# Mutations in a nanobody modelled against a DUF503 protein

The nanobody covered a largely helical surface of a DUF503 domain-containing protein from Anaerolineae, where hydrophobic side chains lay among charged ones. All structures and outcomes described here were predicted by computation, and none was measured.

Target sequence: MICVLECRFILPGCSSLKEKRSQVKPLINRLQREFNLSASEIDLQDIHDQAVIGCALISPDRVFMEKVMQRVVIFIEAYWKNMQLVDYKIEFY

Starting nanobody: QVQLVESGGGLVQPGGSLRLSCAASRSDDELLYAGWYRQAPGKERESVASHLVGFPPEYADSVKGRFTISRDNAKNTVYLQMNSLKPEDTAVYYCTTRGLGASRDSWGQGTQVTVSS

Numbering was sequential along each chain, not by an antibody scheme. Each mutant was made from, and compared with, the best design so far, called the parent. All mutations were in the nanobody.

1. Leu52Tyr altered a CDR2 leucine that rested against target Arg71, Ile74, Phe75 and Tyr79. The mutant scored far below the parent and could not be placed reliably on the target. The larger, rigid ring may not have fitted among these side chains.

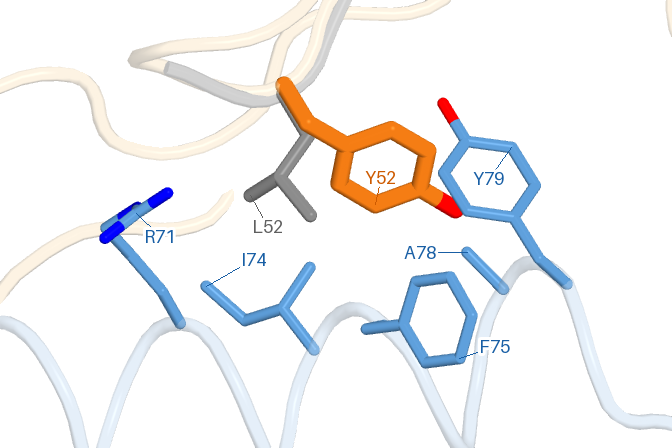
Leu52Tyr laid onto the parent's pose near Arg71, Ile74, Phe75 and Tyr79, with the old side chain gray, the new one orange and target residues blue. These views use one predicted model apiece and draw its polar contacts as dashes; the text counts only contacts that most of the models share.

2. Gly54Glu/Leu100Trp changed a CDR2 glycine that grazed target Arg71 and a CDR3 leucine lying against target Lys67. Predicted affinity was much lower. No dependable pose emerged, and although either larger side chain could have crowded the interface, their effects could not be separated.

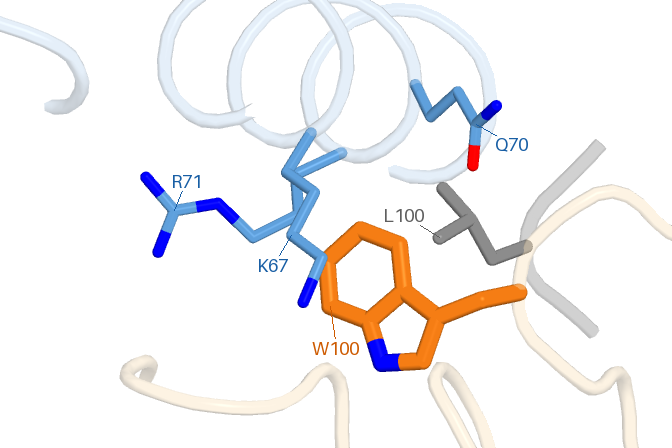
Leu100Trp with target Lys67, Gln70 and Arg71.

3. Tyr33Phe removed the hydroxyl from a CDR1 ring that contacted target Ile74 and Ala78. This mutant came out ahead in the prediction and became the parent. Phe33 kept the same partners, so a wholly nonpolar ring probably suited this hydrophobic patch better.

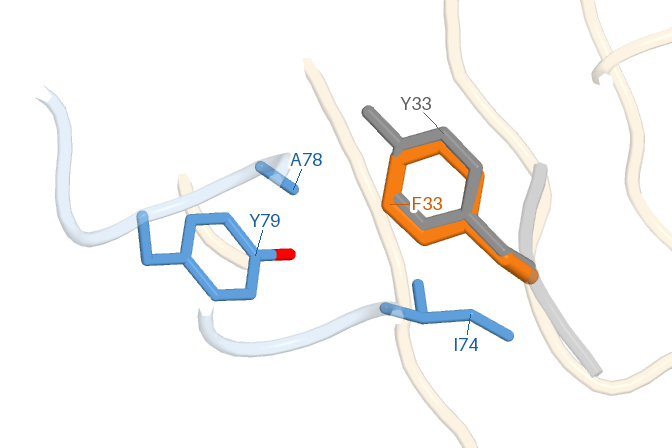
Tyr33Phe with target Ile74, Ala78 and Tyr79.

4. Leu52Phe replaced the leucine lying among target Arg71, Ile74, Phe75 and Tyr79. It was predicted to impair binding severely, and its placement was uncertain. Since phenylalanine fared like tyrosine, ring size or shape was a likelier obstacle than the hydroxyl.

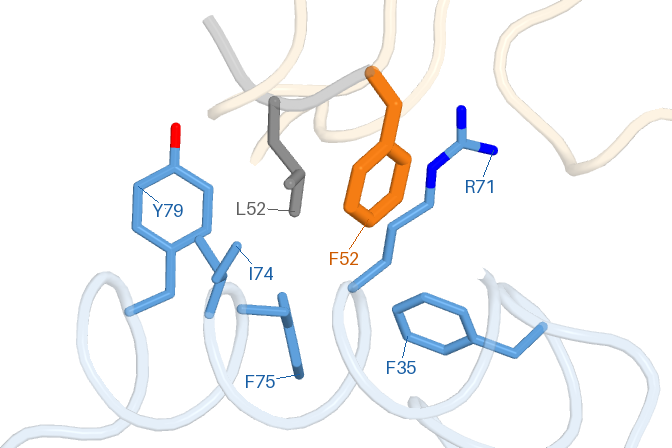
Leu52Phe with target Phe35, Arg71, Ile74, Phe75 and Tyr79.

5. Gly54Leu added a side chain where the glycine had only brushed target Arg71. The mutant was greatly inferior by the score and had no reliable pose. The loop may have needed glycine's small size or backbone freedom, which would also account for the result with Gly54Glu/Leu100Trp.

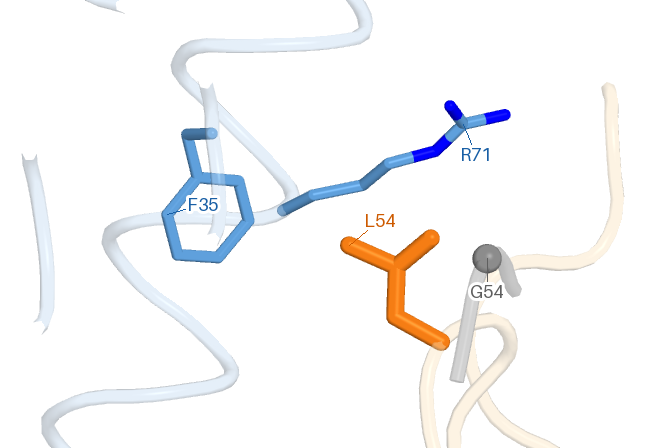
Gly54Leu with target Phe35 and Arg71.

6. Gly99Phe substituted a CDR3 glycine in marginal contact with target Gln70. Predicted affinity was higher, and the mutation was carried forward. Phe99 made no more than the same glancing contact, so the contacts did not explain the gain.

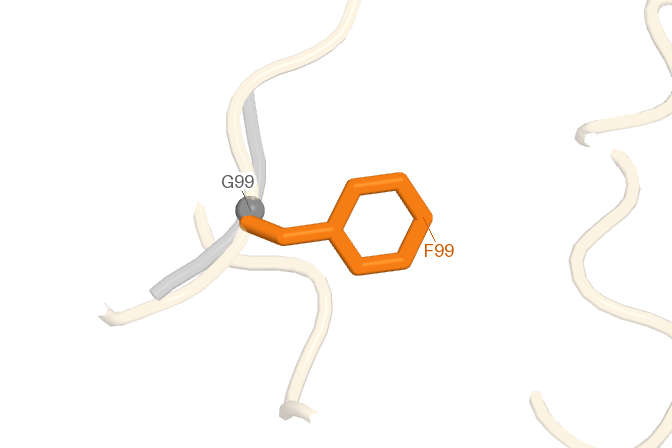
Gly99Phe, with no target residue close enough to be drawn.

7. Phe55Arg/Leu100Met replaced a CDR2 ring set against target Glu34, Phe35 and Phe75, and the leucine beside target Lys67. The mutant scored level with the parent, which was retained. Arg55 kept Phe75 and formed a salt bridge with Glu34, but lost Phe35 and approached the like-charged target Arg30. Met100 reached target Glu66 as well as Lys67, and nanobody Val53 settled against target Arg71. Gains and penalties may have cancelled.

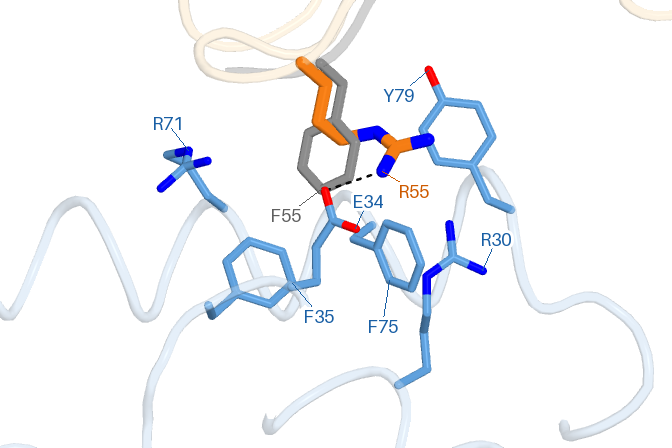
Phe55Arg with target Arg30, Glu34, Phe35 and Phe75.

8. Leu32Ile/Ser103Leu changed a CDR1 leucine touching target Lys67 and Ile74, and a CDR3 serine at the edge of target Tyr88. The pair came out far behind in the prediction. Ile32 kept both partners and the Leu103 backbone hydrogen-bonded to Tyr88, leaving no evident cause for the drop and no way to assign it to either mutation.

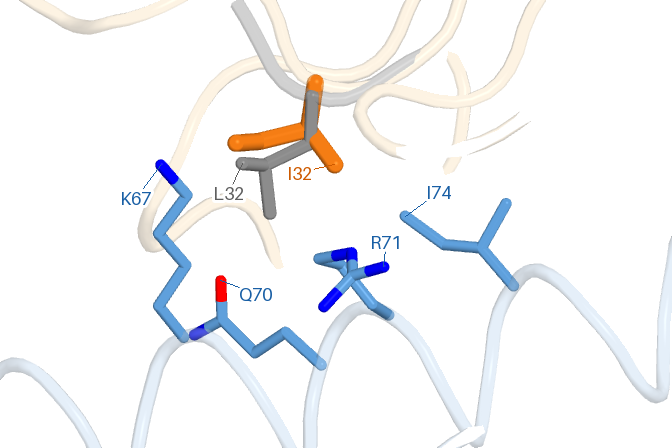
Leu32Ile with target Lys67, Gln70, Arg71 and Ile74.

9. Val53Tyr enlarged a CDR2 residue whose backbone hydrogen-bonded to target Arg71. The mutant was inferior by the score. Tyr53 preserved that bond and added packing against target Lys67 and Arg71, so more contact did not mean a better design. Confining these flexible, charged side chains may have carried a cost.

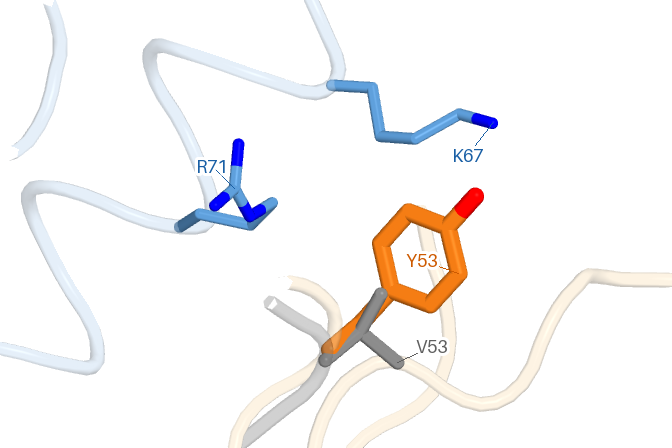
Val53Tyr with target Lys67 and Arg71.

10. Ser50Tyr/Leu100Met altered a CDR2 serine hydrogen-bonded to target Tyr79, along with the leucine next to target Lys67. Predicted affinity fell. Tyr50 leaned on Tyr79 but bonded instead to the backbone of target Ala78, while Met100 again reached target Glu66 and Lys67. Because Met100 had also appeared in a neutral mutant, losing the serine was the likelier cause, though this was not tested alone.

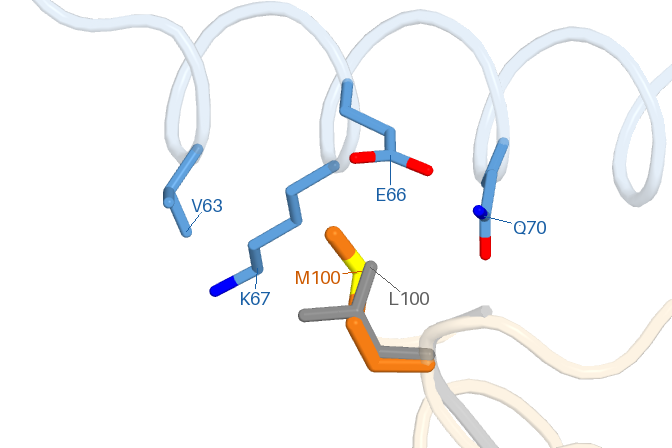
Leu100Met with target Val63, Glu66, Lys67 and Gln70.

11. Phe55Leu/Leu100Phe exchanged residue types between the position contacting target Glu34, Phe35 and Phe75 and the one contacting target Lys67. The mutant scored above the parent and replaced it. Leu55 kept Phe35 and Phe75, while Phe100 spread across target Val63, Glu66, Lys67 and Gln70. A ring covering the nonpolar portions of these side chains plausibly helped, but this mutant could not apportion the credit.

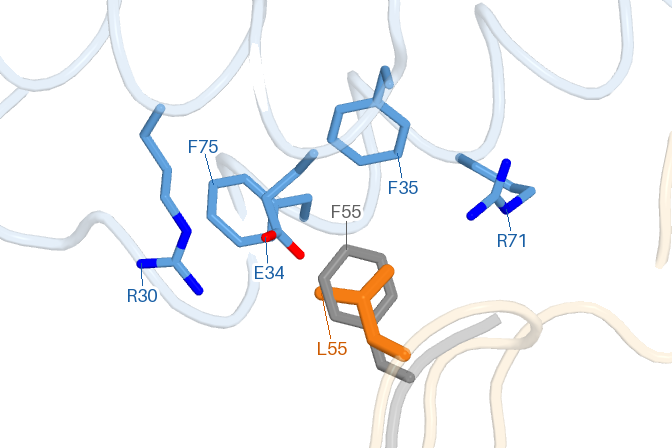
Phe55Leu with target Glu34, Phe35 and Phe75.

12. Asp29Leu/Ser103Thr changed residues in CDR1 and CDR3 that had no stable contact with the target. It was predicted to impair binding. Neither new residue engaged the target, but nanobody Phe100 left target Val63 and Glu66 for Arg71, and nanobody Leu32 gained target Gln70 and Arg71. The effect may have been indirect, through a shift of the loops.

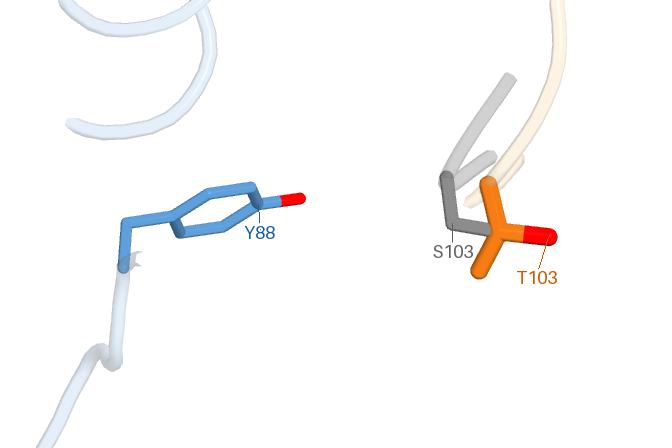
Ser103Thr with target Tyr88.

13. Ser103Arg/Asp105Asn replaced two CDR3 residues, neither in lasting contact with the target. The mutant was superior by the score and became the parent. Arg103 reached a target strand, forming a salt bridge with Asp87, lying against Tyr88 and hydrogen-bonding to its backbone. These contacts may have outweighed the loss of nanobody Leu55's contact with target Phe35 and Phe100's with target Val63. Asn105 made no steady contact, although removing a negative charge could also have contributed.

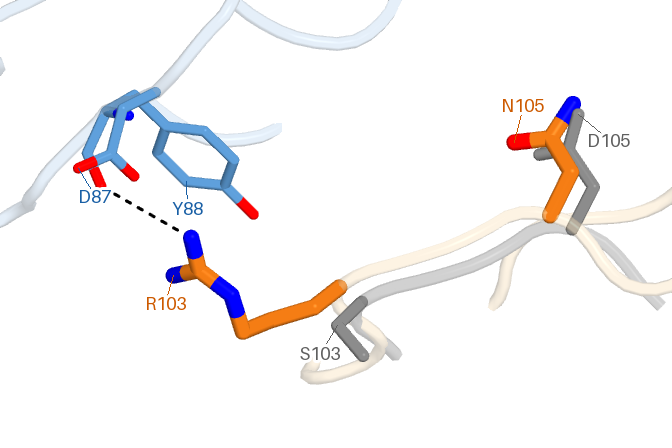
Ser103Arg/Asp105Asn with target Asp87 and Tyr88.

14. Leu32Gln/Phe100Leu changed the leucine against target Lys67 and Ile74, and the ring over target Glu66, Lys67 and Gln70. Predicted affinity was far lower. Gln32 traded Lys67 for a hydrogen bond to target Arg71, and Leu100 lost Glu66. Nanobody Glu58 gained a salt bridge with target Arg30, but Val53 lost its bond to Arg71, and Arg103 lost its bonds to Asp87 and Tyr88. Reduced hydrophobic packing at either mutated position may have unsettled the wider interface.

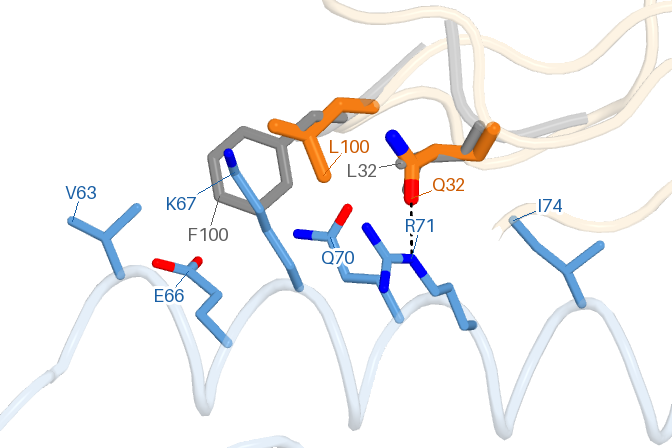
Leu32Gln/Phe100Leu with target Glu66, Lys67, Gln70, Arg71 and Ile74.

15. Leu55Phe restored the original ring where leucine touched target Glu34 and Phe75. The prediction was essentially unchanged, and the parent stayed. Phe55 regained target Phe35 without evident benefit, suggesting that Phe100 had supplied the improvement in mutant 11.

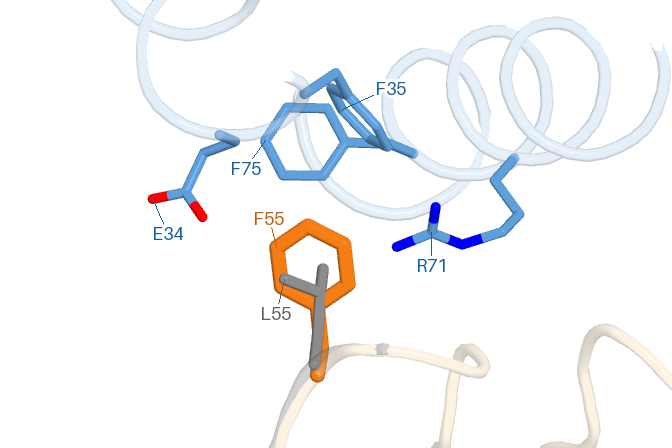
Leu55Phe with target Glu34, Phe35 and Phe75.

16. Leu52Ala shortened the side chain that met target Arg71, Ile74, Phe75 and Tyr79. The mutant scored far below the parent. Ala52 retained only Tyr79, to which the backbones of nanobody Ser50, Ala52 and Pro56 now hydrogen-bonded, while Ser50's original bond disappeared. Alanine probably underfilled a site that the aromatic rings had overfilled.

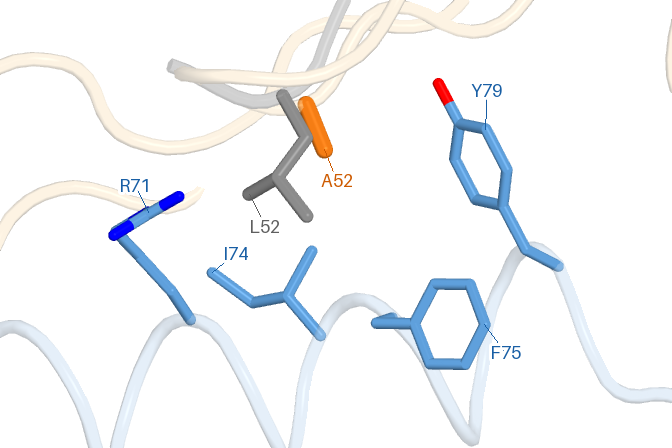
Leu52Ala with target Arg71, Ile74, Phe75 and Tyr79.

The best design was mutant 13, which carried Tyr33Phe/Phe55Leu/Gly99Phe/Leu100Phe/Ser103Arg/Asp105Asn. It scored far above the starting nanobody, and its interface was modelled with confidence.

Final nanobody: QVQLVESGGGLVQPGGSLRLSCAASRSDDELLFAGWYRQAPGKERESVASHLVGLPPEYADSVKGRFTISRDNAKNTVYLQMNSLKPEDTAVYYCTTRFFGARRNSWGQGTQVTVSS

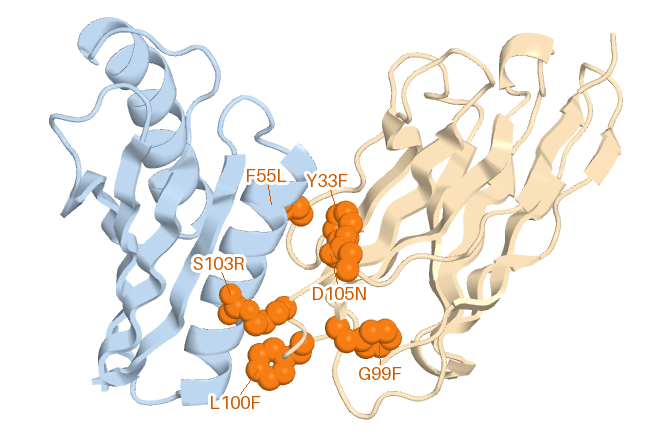
The final complex, with the target pale blue, the nanobody pale orange and side chains that differ from the start as orange spheres.

The predictions favored a closely fitted hydrophobic core on target Ile74, Phe75, Ala78 and Tyr79, supplied by nanobody Leu52, Phe33 and Leu32. Nearby, they favored the nanobody's small Ser50, Val53 and Gly54, with Ser50 bonded to target Tyr79 and the Val53 backbone to target Arg71. Position 55 accepted leucine or phenylalanine. In CDR3, the preferred design had phenylalanine at 99, for unexplained reasons, and at 100, over target Glu66, Lys67 and Gln70.

Complementary charges ringed this core: nanobody Glu30 with target Lys67, Arg98 with target Glu77, and Arg103, introduced alongside Asn105, with target Asp87. Only the last of these pairings was varied. The predictions argued against aromatic rings or alanine at 52, replacing Gly54, and tyrosine at 53. Less certainly, since these changes came in pairs, they also disfavored tyrosine at 50 and replacing Leu32.